User: The target is a response regulatory domain-containing protein from an unclassified Devosia.

Target sequence: MTTLAGKHILVLEDEYLLAMEVVDALEELGAVVVGPAHRIDVALGLLDGSRMDAALLDVNIGGLPSTPVAKRLQDLGIPIVYATGYGVQADVAPGSAIIDKPYTLEQMSAALFTAINGR

Starting binder sequence: MTLEEKLEKGQKIARKYKEAIKEALKGYDLKVMVSYYFDKKKGEFEALVFAMIKKNGEVKYYKAEFEVNLDDEFPNYDEVIEAIKNL

Modelled complex:
């Protein structure tokens, strides 16, 4: 049920340790990680030519909102799971899933699975 | 090559590079992440290498970003390996 085998997942996260843990977990579940991206401009560049099934976006990257990446993903019809730290009032794309930091890798993978499969 | 093909090639190299670092430093308590991406402002591909190593109960970190040519296998490889060893 919670497999991500063969799914292409963009990860936008500027905390390198968390990004590394997320990549390892997603690859263990059979996903292909796009990126990971540590900057908004890097994520936008990856979207210009990469296949995507879903994205895990930190709401805030280096003090900036990840909104430009989210809007591009919305335009492409790609589901988004947001990770939010401080303040639950993050400006997120309508209908997107939200997980609170700190999150478990199980919470992260379940949210991505649900987003990809429409549950 | 299209941008899509270059990005896919970069992703494949990044995965192989990560595994090559882990193999070269087999025996160290090491975690490694490698990401290739296209920097649109510079018009170049770049790699990010991040590593965490534990030595004598102490955690050390390595981070580097550098320009890459997708025709090269593992750019800056010797420099990366030596830098991690010398943490």
């Amino acid at each position: 049920m919670t497999t991500l085998a063969g799914k292409h997942i963009l990860v936008l996260e500027d905390e390198y340790l968390l990004a590394m843990e997320v990549v390892d977990a997603l690859e263990e579940l059979g996903a292909v990680v796009v990126g990971p991206a540590h900057r908004i401009d890097v994520a936008l560049g990856l979207l210009d030519g990469s296949r995507m099934d879903a994205a895990l976006l930190d709401v805030n990257i280096g003090g900036l909102p990840s909104t430009p990446v989210a809007k591009r993903l919305q335009d492409l019809g790609i589901p988004i799971v947001y990770a939010t730290g401080y303040g639950v009032q993050a400006d997120v794309a309508p209908g997107s899933a939200i997980i609170d930091k700190p999150y478990t890798l199980e919470q992260m993978s379940a949210a991505l699975f649900t987003a990809i499969n429409g549950r | 090559m299209t941008l899509e093909e270059k990005l896919e090639k970069g992703q494949k190299i990044a995965r192989k590079y990560k595994e090559a670092i882990k193999e070269a430093l087999k025996g160290y308590d090491l975690k490694v992440m490698v990401s290739y991406y296209f920097d649109k402002k510079k018009g170049e591909f770049e790699a990010l290498v991040f590593a965490m190593i534990k030595k004598n109960g102490e955690v050390k970190y390595y981070k580097a970003e550098f320009e890459v040519n997708l025709d090269d296998e593992f750019p800056n490889y010797d420099e990366v390996i030596e830098a991690i060893k010398n943490l």

Every structure and binding effect discussed here is a computational prediction, not a measurement.

The first trial changes the binder's Lys31 to Gln and Ser35 to Gly. Is that good or bad for binding?

Advisor: Bad, by the predictions. Both sit on the binder's first strand. Gln31 still lies against target Met20 and adds a hydrogen bond to target Asp24. Gly35, however, loses the serine's packing against target Pro36 and its hydrogen bond to that residue's backbone, which may outweigh the gain. The starting binder remains the best design so far.

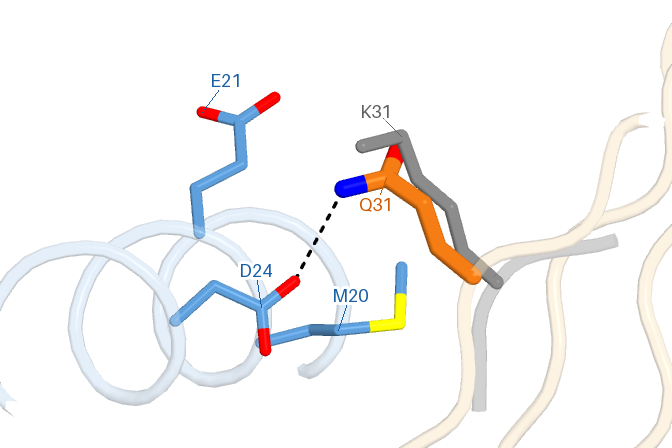
Lys31 to Gln near target Met20, Glu21 and Asp24, with the old side chain gray, the new one orange and target residues blue. The close-ups each come from a single predicted structure, whose polar contacts are dashed; the text follows the consensus of the predictions, so the two can differ.

User: Is the effect of Lys18 to Arg with Met33 to Tyr on affinity positive, negative or null?

Advisor: Negative, as modelled. Arg18, on the first helix, keeps the salt bridges to target Asp24 and Glu27. Tyr33, on the first strand, retains methionine's contacts with target Ala19, Met20 and Pro36, adding Tyr16 and a hydrogen bond to Pro36's backbone. But binder Ser35 stops packing on Pro36, and binder Glu65 loses its hydrogen bond to target His38. The bulky ring may displace its neighbors.

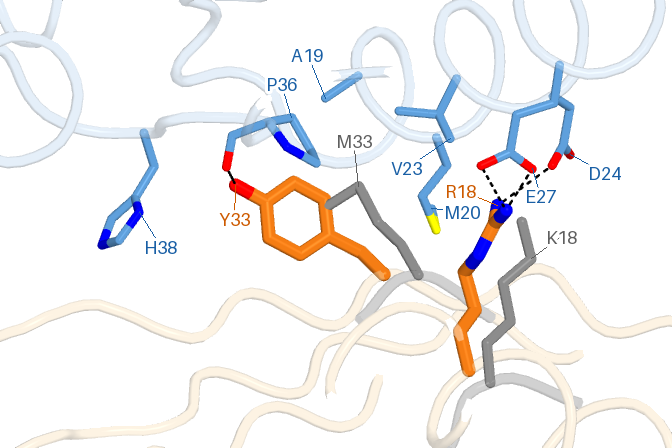
Met33 to Tyr and Lys18 to Arg near target Met20, Asp24, Glu27 and Pro36.

User: True or false: compared with the best design so far, Lys18 to Val with Phe50 to Tyr changes binding very little.

Advisor: False; predicted binding deteriorates sharply. Short, uncharged Val18 gives up the salt bridges to target Asp24 and Glu27, though binder Lys31 leaves target Met20 to pair with Asp24. On the second strand, Phe50 rests against target Tyr16, Leu17 and Met20, whereas Tyr50 misses Leu17. Its hydroxyl may suit this greasy patch poorly, but either mutation could be responsible.

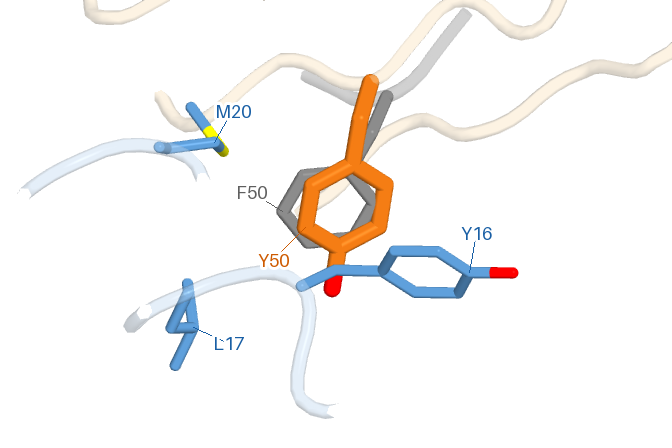
Phe50 to Tyr near target Tyr16, Leu17 and Met20.

User: Do Arg15 to Leu, Ser35 to Tyr and Lys63 to Tyr undermine what the best design so far does well?

Advisor: Yes, they are predicted to undermine it severely. Position 15, on the first helix, only grazes the target either way. Tyr35 spreads over target Gly35, Pro36 and His38, adding hydrogen bonds to His38. Tyr63, on the third strand, keeps lysine's packing on target Tyr16 and also hydrogen-bonds to it. These richer contacts do not explain the decline.

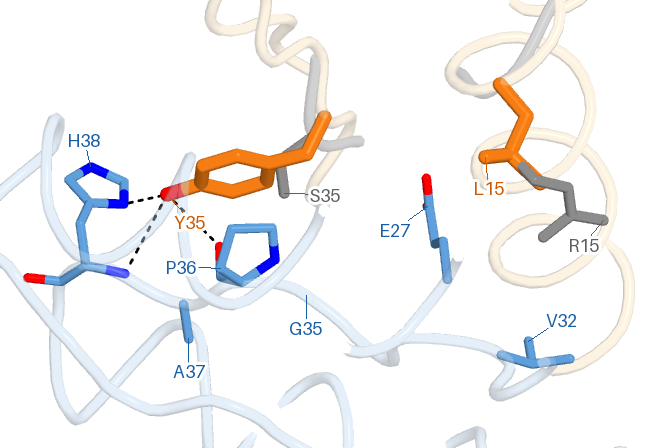
Ser35 to Tyr and Arg15 to Leu near target Glu27, Gly35, Pro36 and His38.

User: Good or bad for binding: Arg15 to Gln, Phe50 to Leu and Lys63 to Arg?

Advisor: Very bad, in the prediction. Gln15 remains peripheral and Arg63 gains a hydrogen bond to target Tyr16, but Leu50 loses target Leu17. Binder Lys18 also lets go of target Asp24, and binder Ser35 no longer packs on target Pro36. Hydrophobic character alone may be insufficient at position 50.

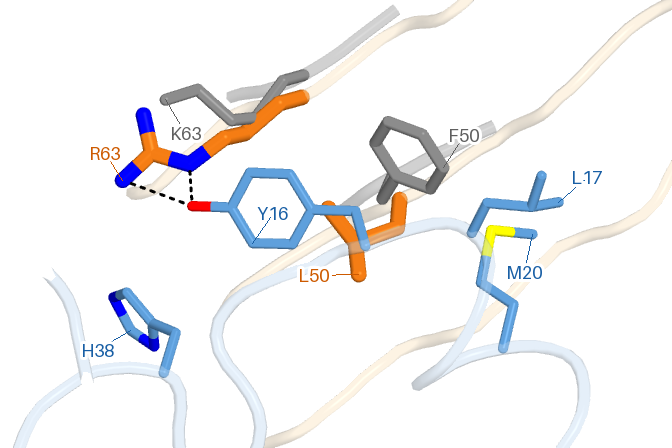
Phe50 to Leu and Lys63 to Arg near target Tyr16, Leu17, Met20 and His38.

User: What about Tyr61 to Trp with Lys63 to Gln: a positive, negative or null effect?

Advisor: The computed effect is negative. Gln63 stays against target Tyr16. Tyr61, also on the third strand, covers target Leu17, but tryptophan finds no lasting contact, and binder Phe50 loses Leu17 as well. This suggests that the two original rings hold that leucine together.

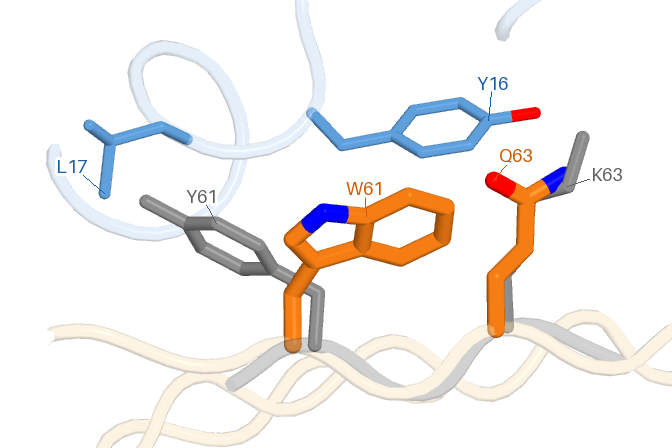
Lys63 to Gln and Tyr61 to Trp near target Tyr16 and Leu17.

User: True or false: Leu7 to Gln, Phe50 to Ala and Glu65 to Ala leave binding much the same.

Advisor: False; binding is expected to weaken. On the first helix, Gln7 trades leucine's packing on target Leu46 and Gly49 for a hydrogen bond to the backbone of target Gly45. Ala50 reaches only target Tyr16. On the third strand, Ala65 loses glutamate's hydrogen bond to target His38 and salt bridge to target Arg39. Each loss could contribute.

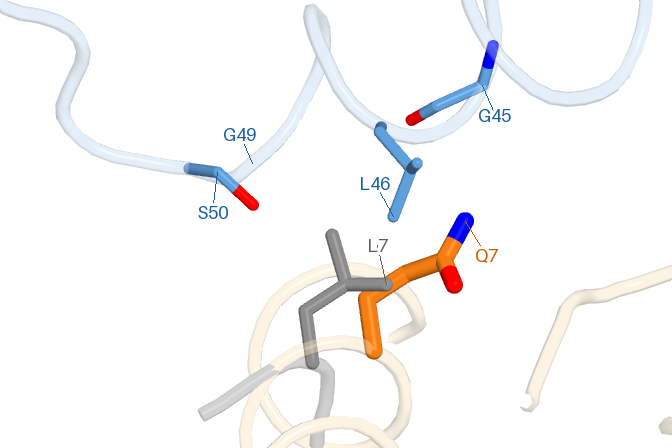
Leu7 to Gln near target Gly45, Leu46 and Gly49.

User: Does Leu7 to Tyr with Met33 to Gln undermine the best design so far?

Advisor: Yes, according to the predictions. Tyr7 keeps leucine's contacts and adds packing and a backbone hydrogen bond at target Gly45. Gln33 exchanges target Ala19 for Val23, and binder Ser35 again stops packing on target Pro36. A polar amide may be a poor substitute for methionine on this nonpolar surface, though its effect is not isolated.

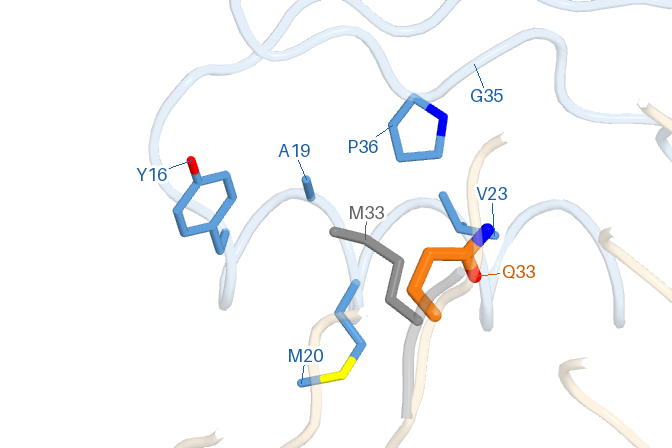
Met33 to Gln near target Ala19, Met20, Val23 and Pro36.

User: Is Phe50 to His with Glu65 to Gln good or bad for binding?

Advisor: It is predicted to be very bad. The smaller, more polar His50 keeps target Tyr16 but loses Leu17 and Met20, and its binder neighbor Leu48 comes off Tyr16. Neutral Gln65 holds neither target His38 nor Arg39. Both hydrophobic packing and charge pairing appear to suffer.

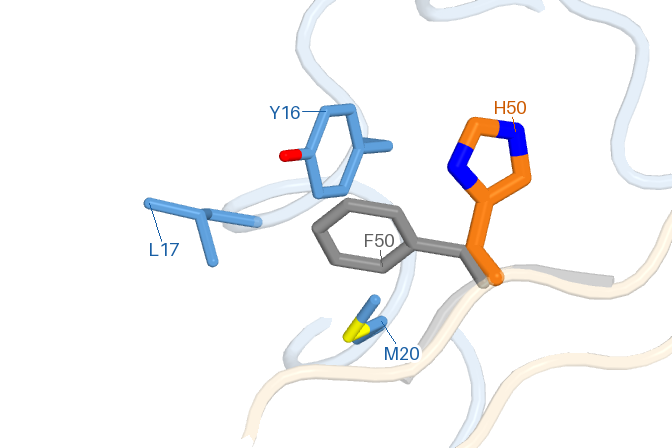
Phe50 to His near target Tyr16, Leu17 and Met20.

User: Do Tyr37 to Ile and Glu65 to Asp have a positive, negative or null effect on affinity?

Advisor: A negative one, as computed. Ile37, on the first strand, meets target His38 and Val42 as tyrosine does. Asp65 keeps its charge but loses target His38 and Arg39, and binder Asp39 also parts from Arg39. Position 65 probably needs glutamate's reach as well as its charge.

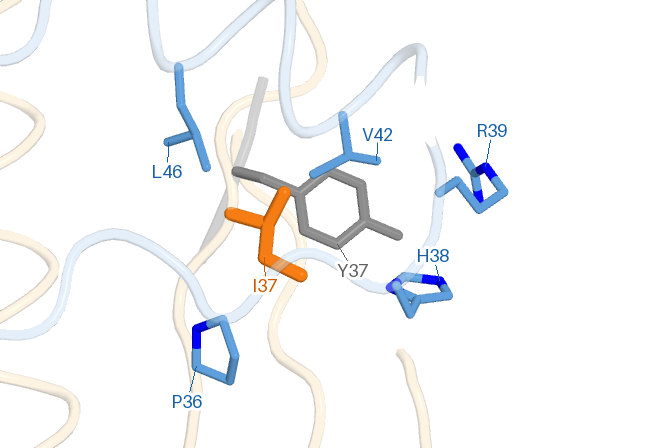
Tyr37 to Ile near target His38, Arg39 and Val42.

User: True or false: Glu4 to Ile with Phe50 to Gln makes little difference.

Advisor: False; predicted binding falls steeply. Originally Glu4, on the first helix, lies against target Gly49, and Phe50 covers target Tyr16, Leu17 and Met20. The mutant has no reliably modelled binding arrangement, so its contacts cannot be read. Putting a polar group on that hydrophobic patch is a plausible cause.

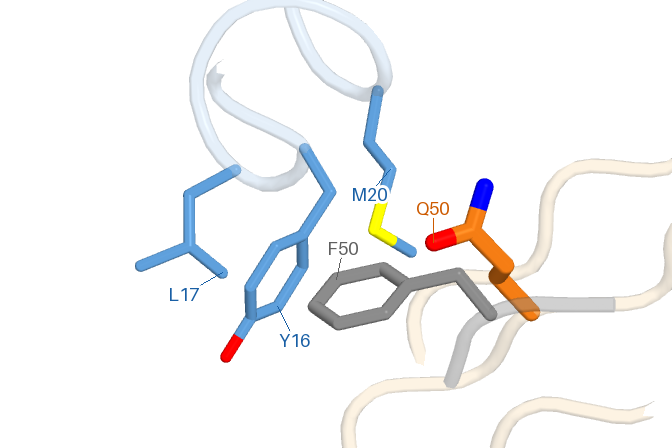
Phe50 to Gln, with target Tyr16, Leu17 and Met20.

User: Does Leu7 to Met with Lys31 to Leu undermine the existing interface?

Advisor: Yes, heavily, in the model. Met7 keeps target Leu46 but shifts from Gly49 to Gly45. Leu31 still touches target Met20, but removes a positive charge near target Glu21 and Asp24. Binder Lys40, in a loop, loses its salt bridge to target Asp48, and binder Glu65 its hydrogen bond to target His38. Even modest substitutions seem able to unsettle distant contacts.

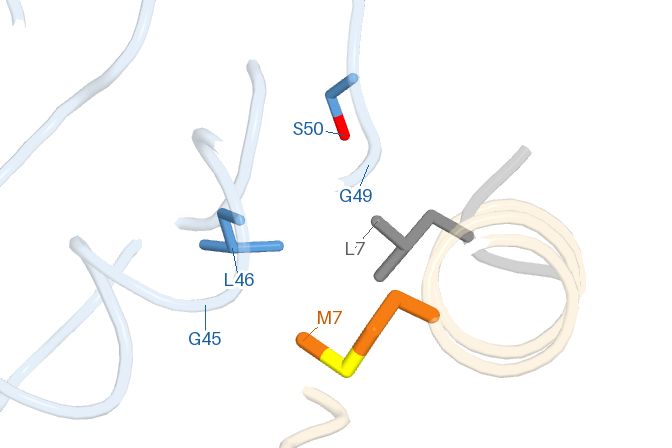
Leu7 to Met near target Gly45, Leu46 and Gly49.

User: Good or bad: Leu3 to Asn, Phe50 to Trp and Tyr61 to Val?

Advisor: Very bad for predicted binding. Position 3, on the first helix, has no stable contact before or after. Trp50 keeps target Tyr16 but swaps Leu17 and Met20 for Ala19 and His38, while Val61 moves from Leu17 to Tyr16. The larger ring apparently settles elsewhere, and neither position now covers Leu17.

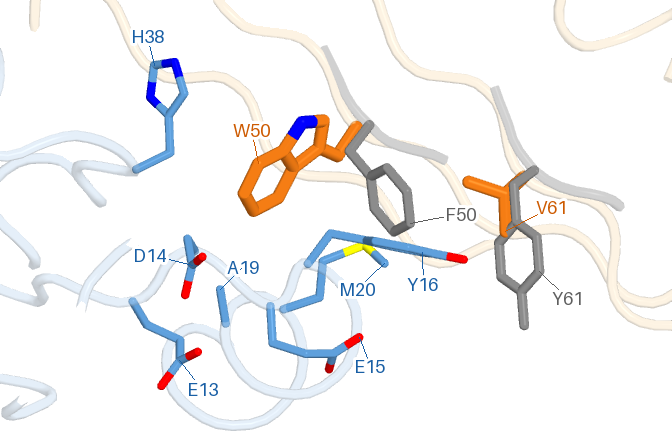
Phe50 to Trp and Tyr61 to Val near target Tyr16, Ala19, Met20 and His38.

User: Is the effect of Leu7 to Lys, Phe50 to Leu and Tyr61 to Leu positive, negative or null?

Advisor: Strongly negative, the predictions say. Lys7 forms a salt bridge with target Asp48 and a hydrogen bond to target Gly45's backbone, but gives up leucine's packing. Leu50 again misses target Leu17, and Leu61 only brushes it. The new polar contacts seem unable to repay the lost hydrophobic ones.

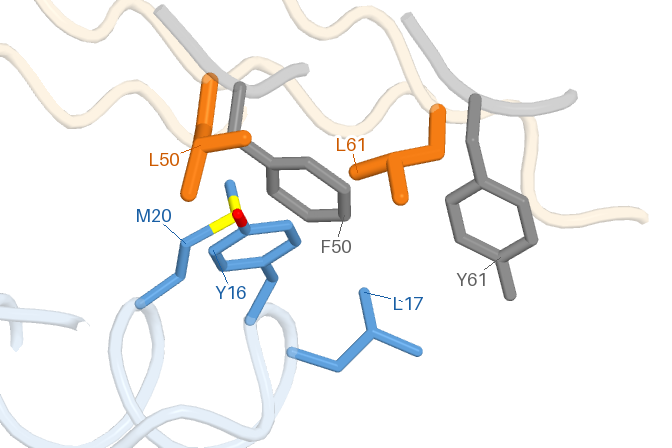
Phe50 to Leu and Tyr61 to Leu near target Tyr16, Leu17 and Met20.

User: True or false: Glu4 to Pro, Tyr37 to Ile and Tyr61 to His hardly alter binding.

Advisor: False; modelled binding gets much worse. Pro4 scarcely reaches target Gly49, and Ile37 keeps target Val42 but this time loses His38. His61 makes no lasting contact, and binder Phe50 slips off target Leu17, as it does alongside Trp61. Uncovering Leu17 may again be costly.

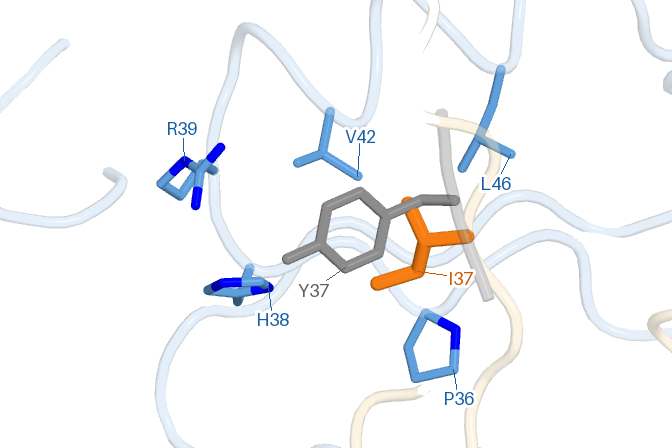
Tyr37 to Ile near target Pro36, His38 and Val42.

User: Does Val32 to Asn with Lys63 to Leu undermine the best design so far?

Advisor: No, it is predicted to build on it, and both mutations are carried forward. Asn32, on the first strand, skims target Met20 as valine does, and now Asp24 too. Leu63 keeps the packing on target Tyr16, while binder Met52, on the second strand, gains target Met20. Leucine may suit the aromatic ring better than charged lysine does, but neither mutation is tested alone.

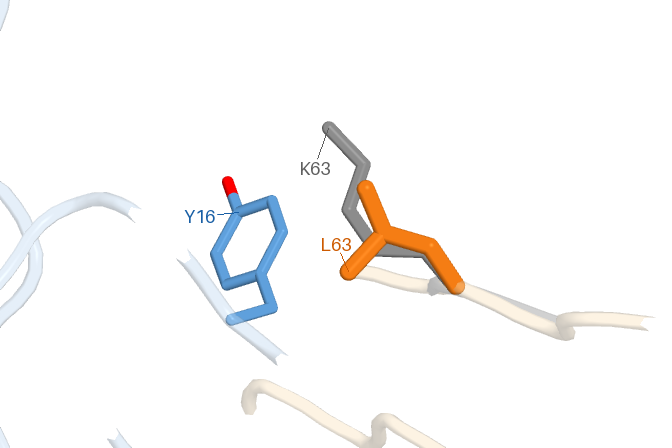
Lys63 to Leu beside target Tyr16.

User: On that new best design so far, are Lys31 to Arg, Phe38 to Pro and Ala47 to Met good or bad for binding?

Advisor: Good, by the predictions, and all are kept. Arg31 stays against target Met20 and adds salt bridges to target Glu21 and Asp24, which its broad charged tip may be well shaped to span. Pro38, on the first strand, rests on target Gly45 and Leu46, where phenylalanine has no stable contact. Position 47, on the second strand, has none before or after. Binder Leu3 gains target Asp48 and Gly49, and binder Gln11 hydrogen-bonds to target Val33's backbone, though binder Asp39 loses its salt bridge to target Arg39. The credit cannot be divided among the mutations.

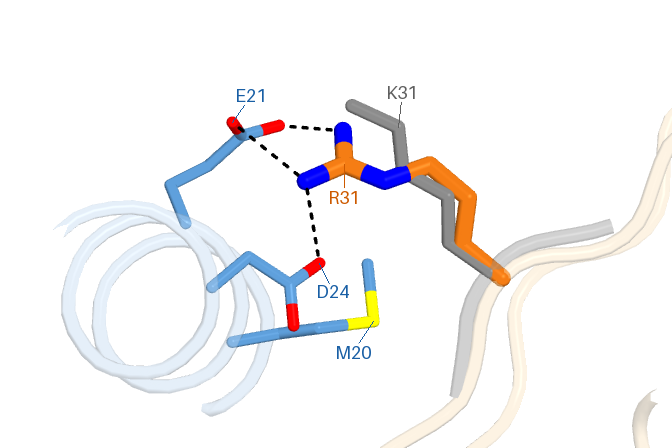
Lys31 to Arg near target Met20, Glu21 and Asp24.

User: Which design is best overall, and what does this target want from a binder?

Advisor: The best combines Lys31 to Arg, Val32 to Asn, Phe38 to Pro, Ala47 to Met and Lys63 to Leu. It is predicted to bind far better than the starting binder, with a confidently modelled interface.

Final sequence: MTLEEKLEKGQKIARKYKEAIKEALKGYDLRNMVSYYPDKKKGEFEMLVFAMIKKNGEVKYYLAEFEVNLDDEFPNYDEVIEAIKNL

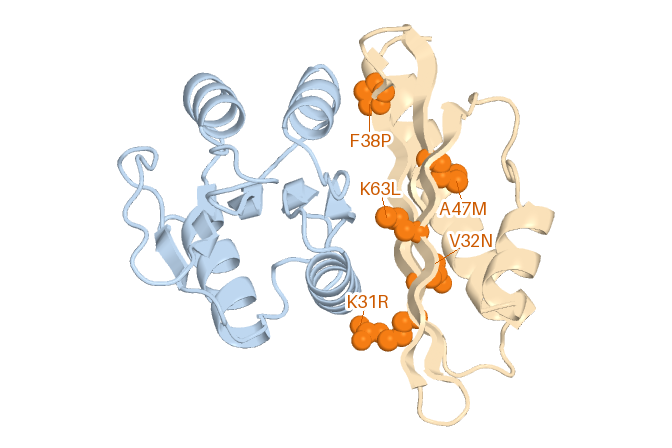
The final complex, with the target pale blue, the binder pale orange and side chains that differ from the start as orange spheres.

The predictions favor a closely fitted hydrophobic cover over target Tyr16, Leu17, Ala19 and Met20, supplied by binder Phe50 with Met33, Leu48, Met52 and Leu63, alongside the starting design's Tyr61. Binder Ser35 offers a small hydrogen-bonding side chain at target Pro36, while binder Leu7, Tyr37 and Pro38 provide nonpolar surface around target Leu46.

Around this, they favor long, complementary charges: binder Lys18 and Arg31 against target Glu21, Asp24 and Glu27, binder Lys40 against target Asp48, and binder Glu65 against target His38 and Arg39.

They disfavor replacing binder Phe50 or Tyr61, shortening or neutralizing binder Glu65, and trading hydrophobic packing for an extra polar contact, although each of these lessons is inferred from mutations made in combination.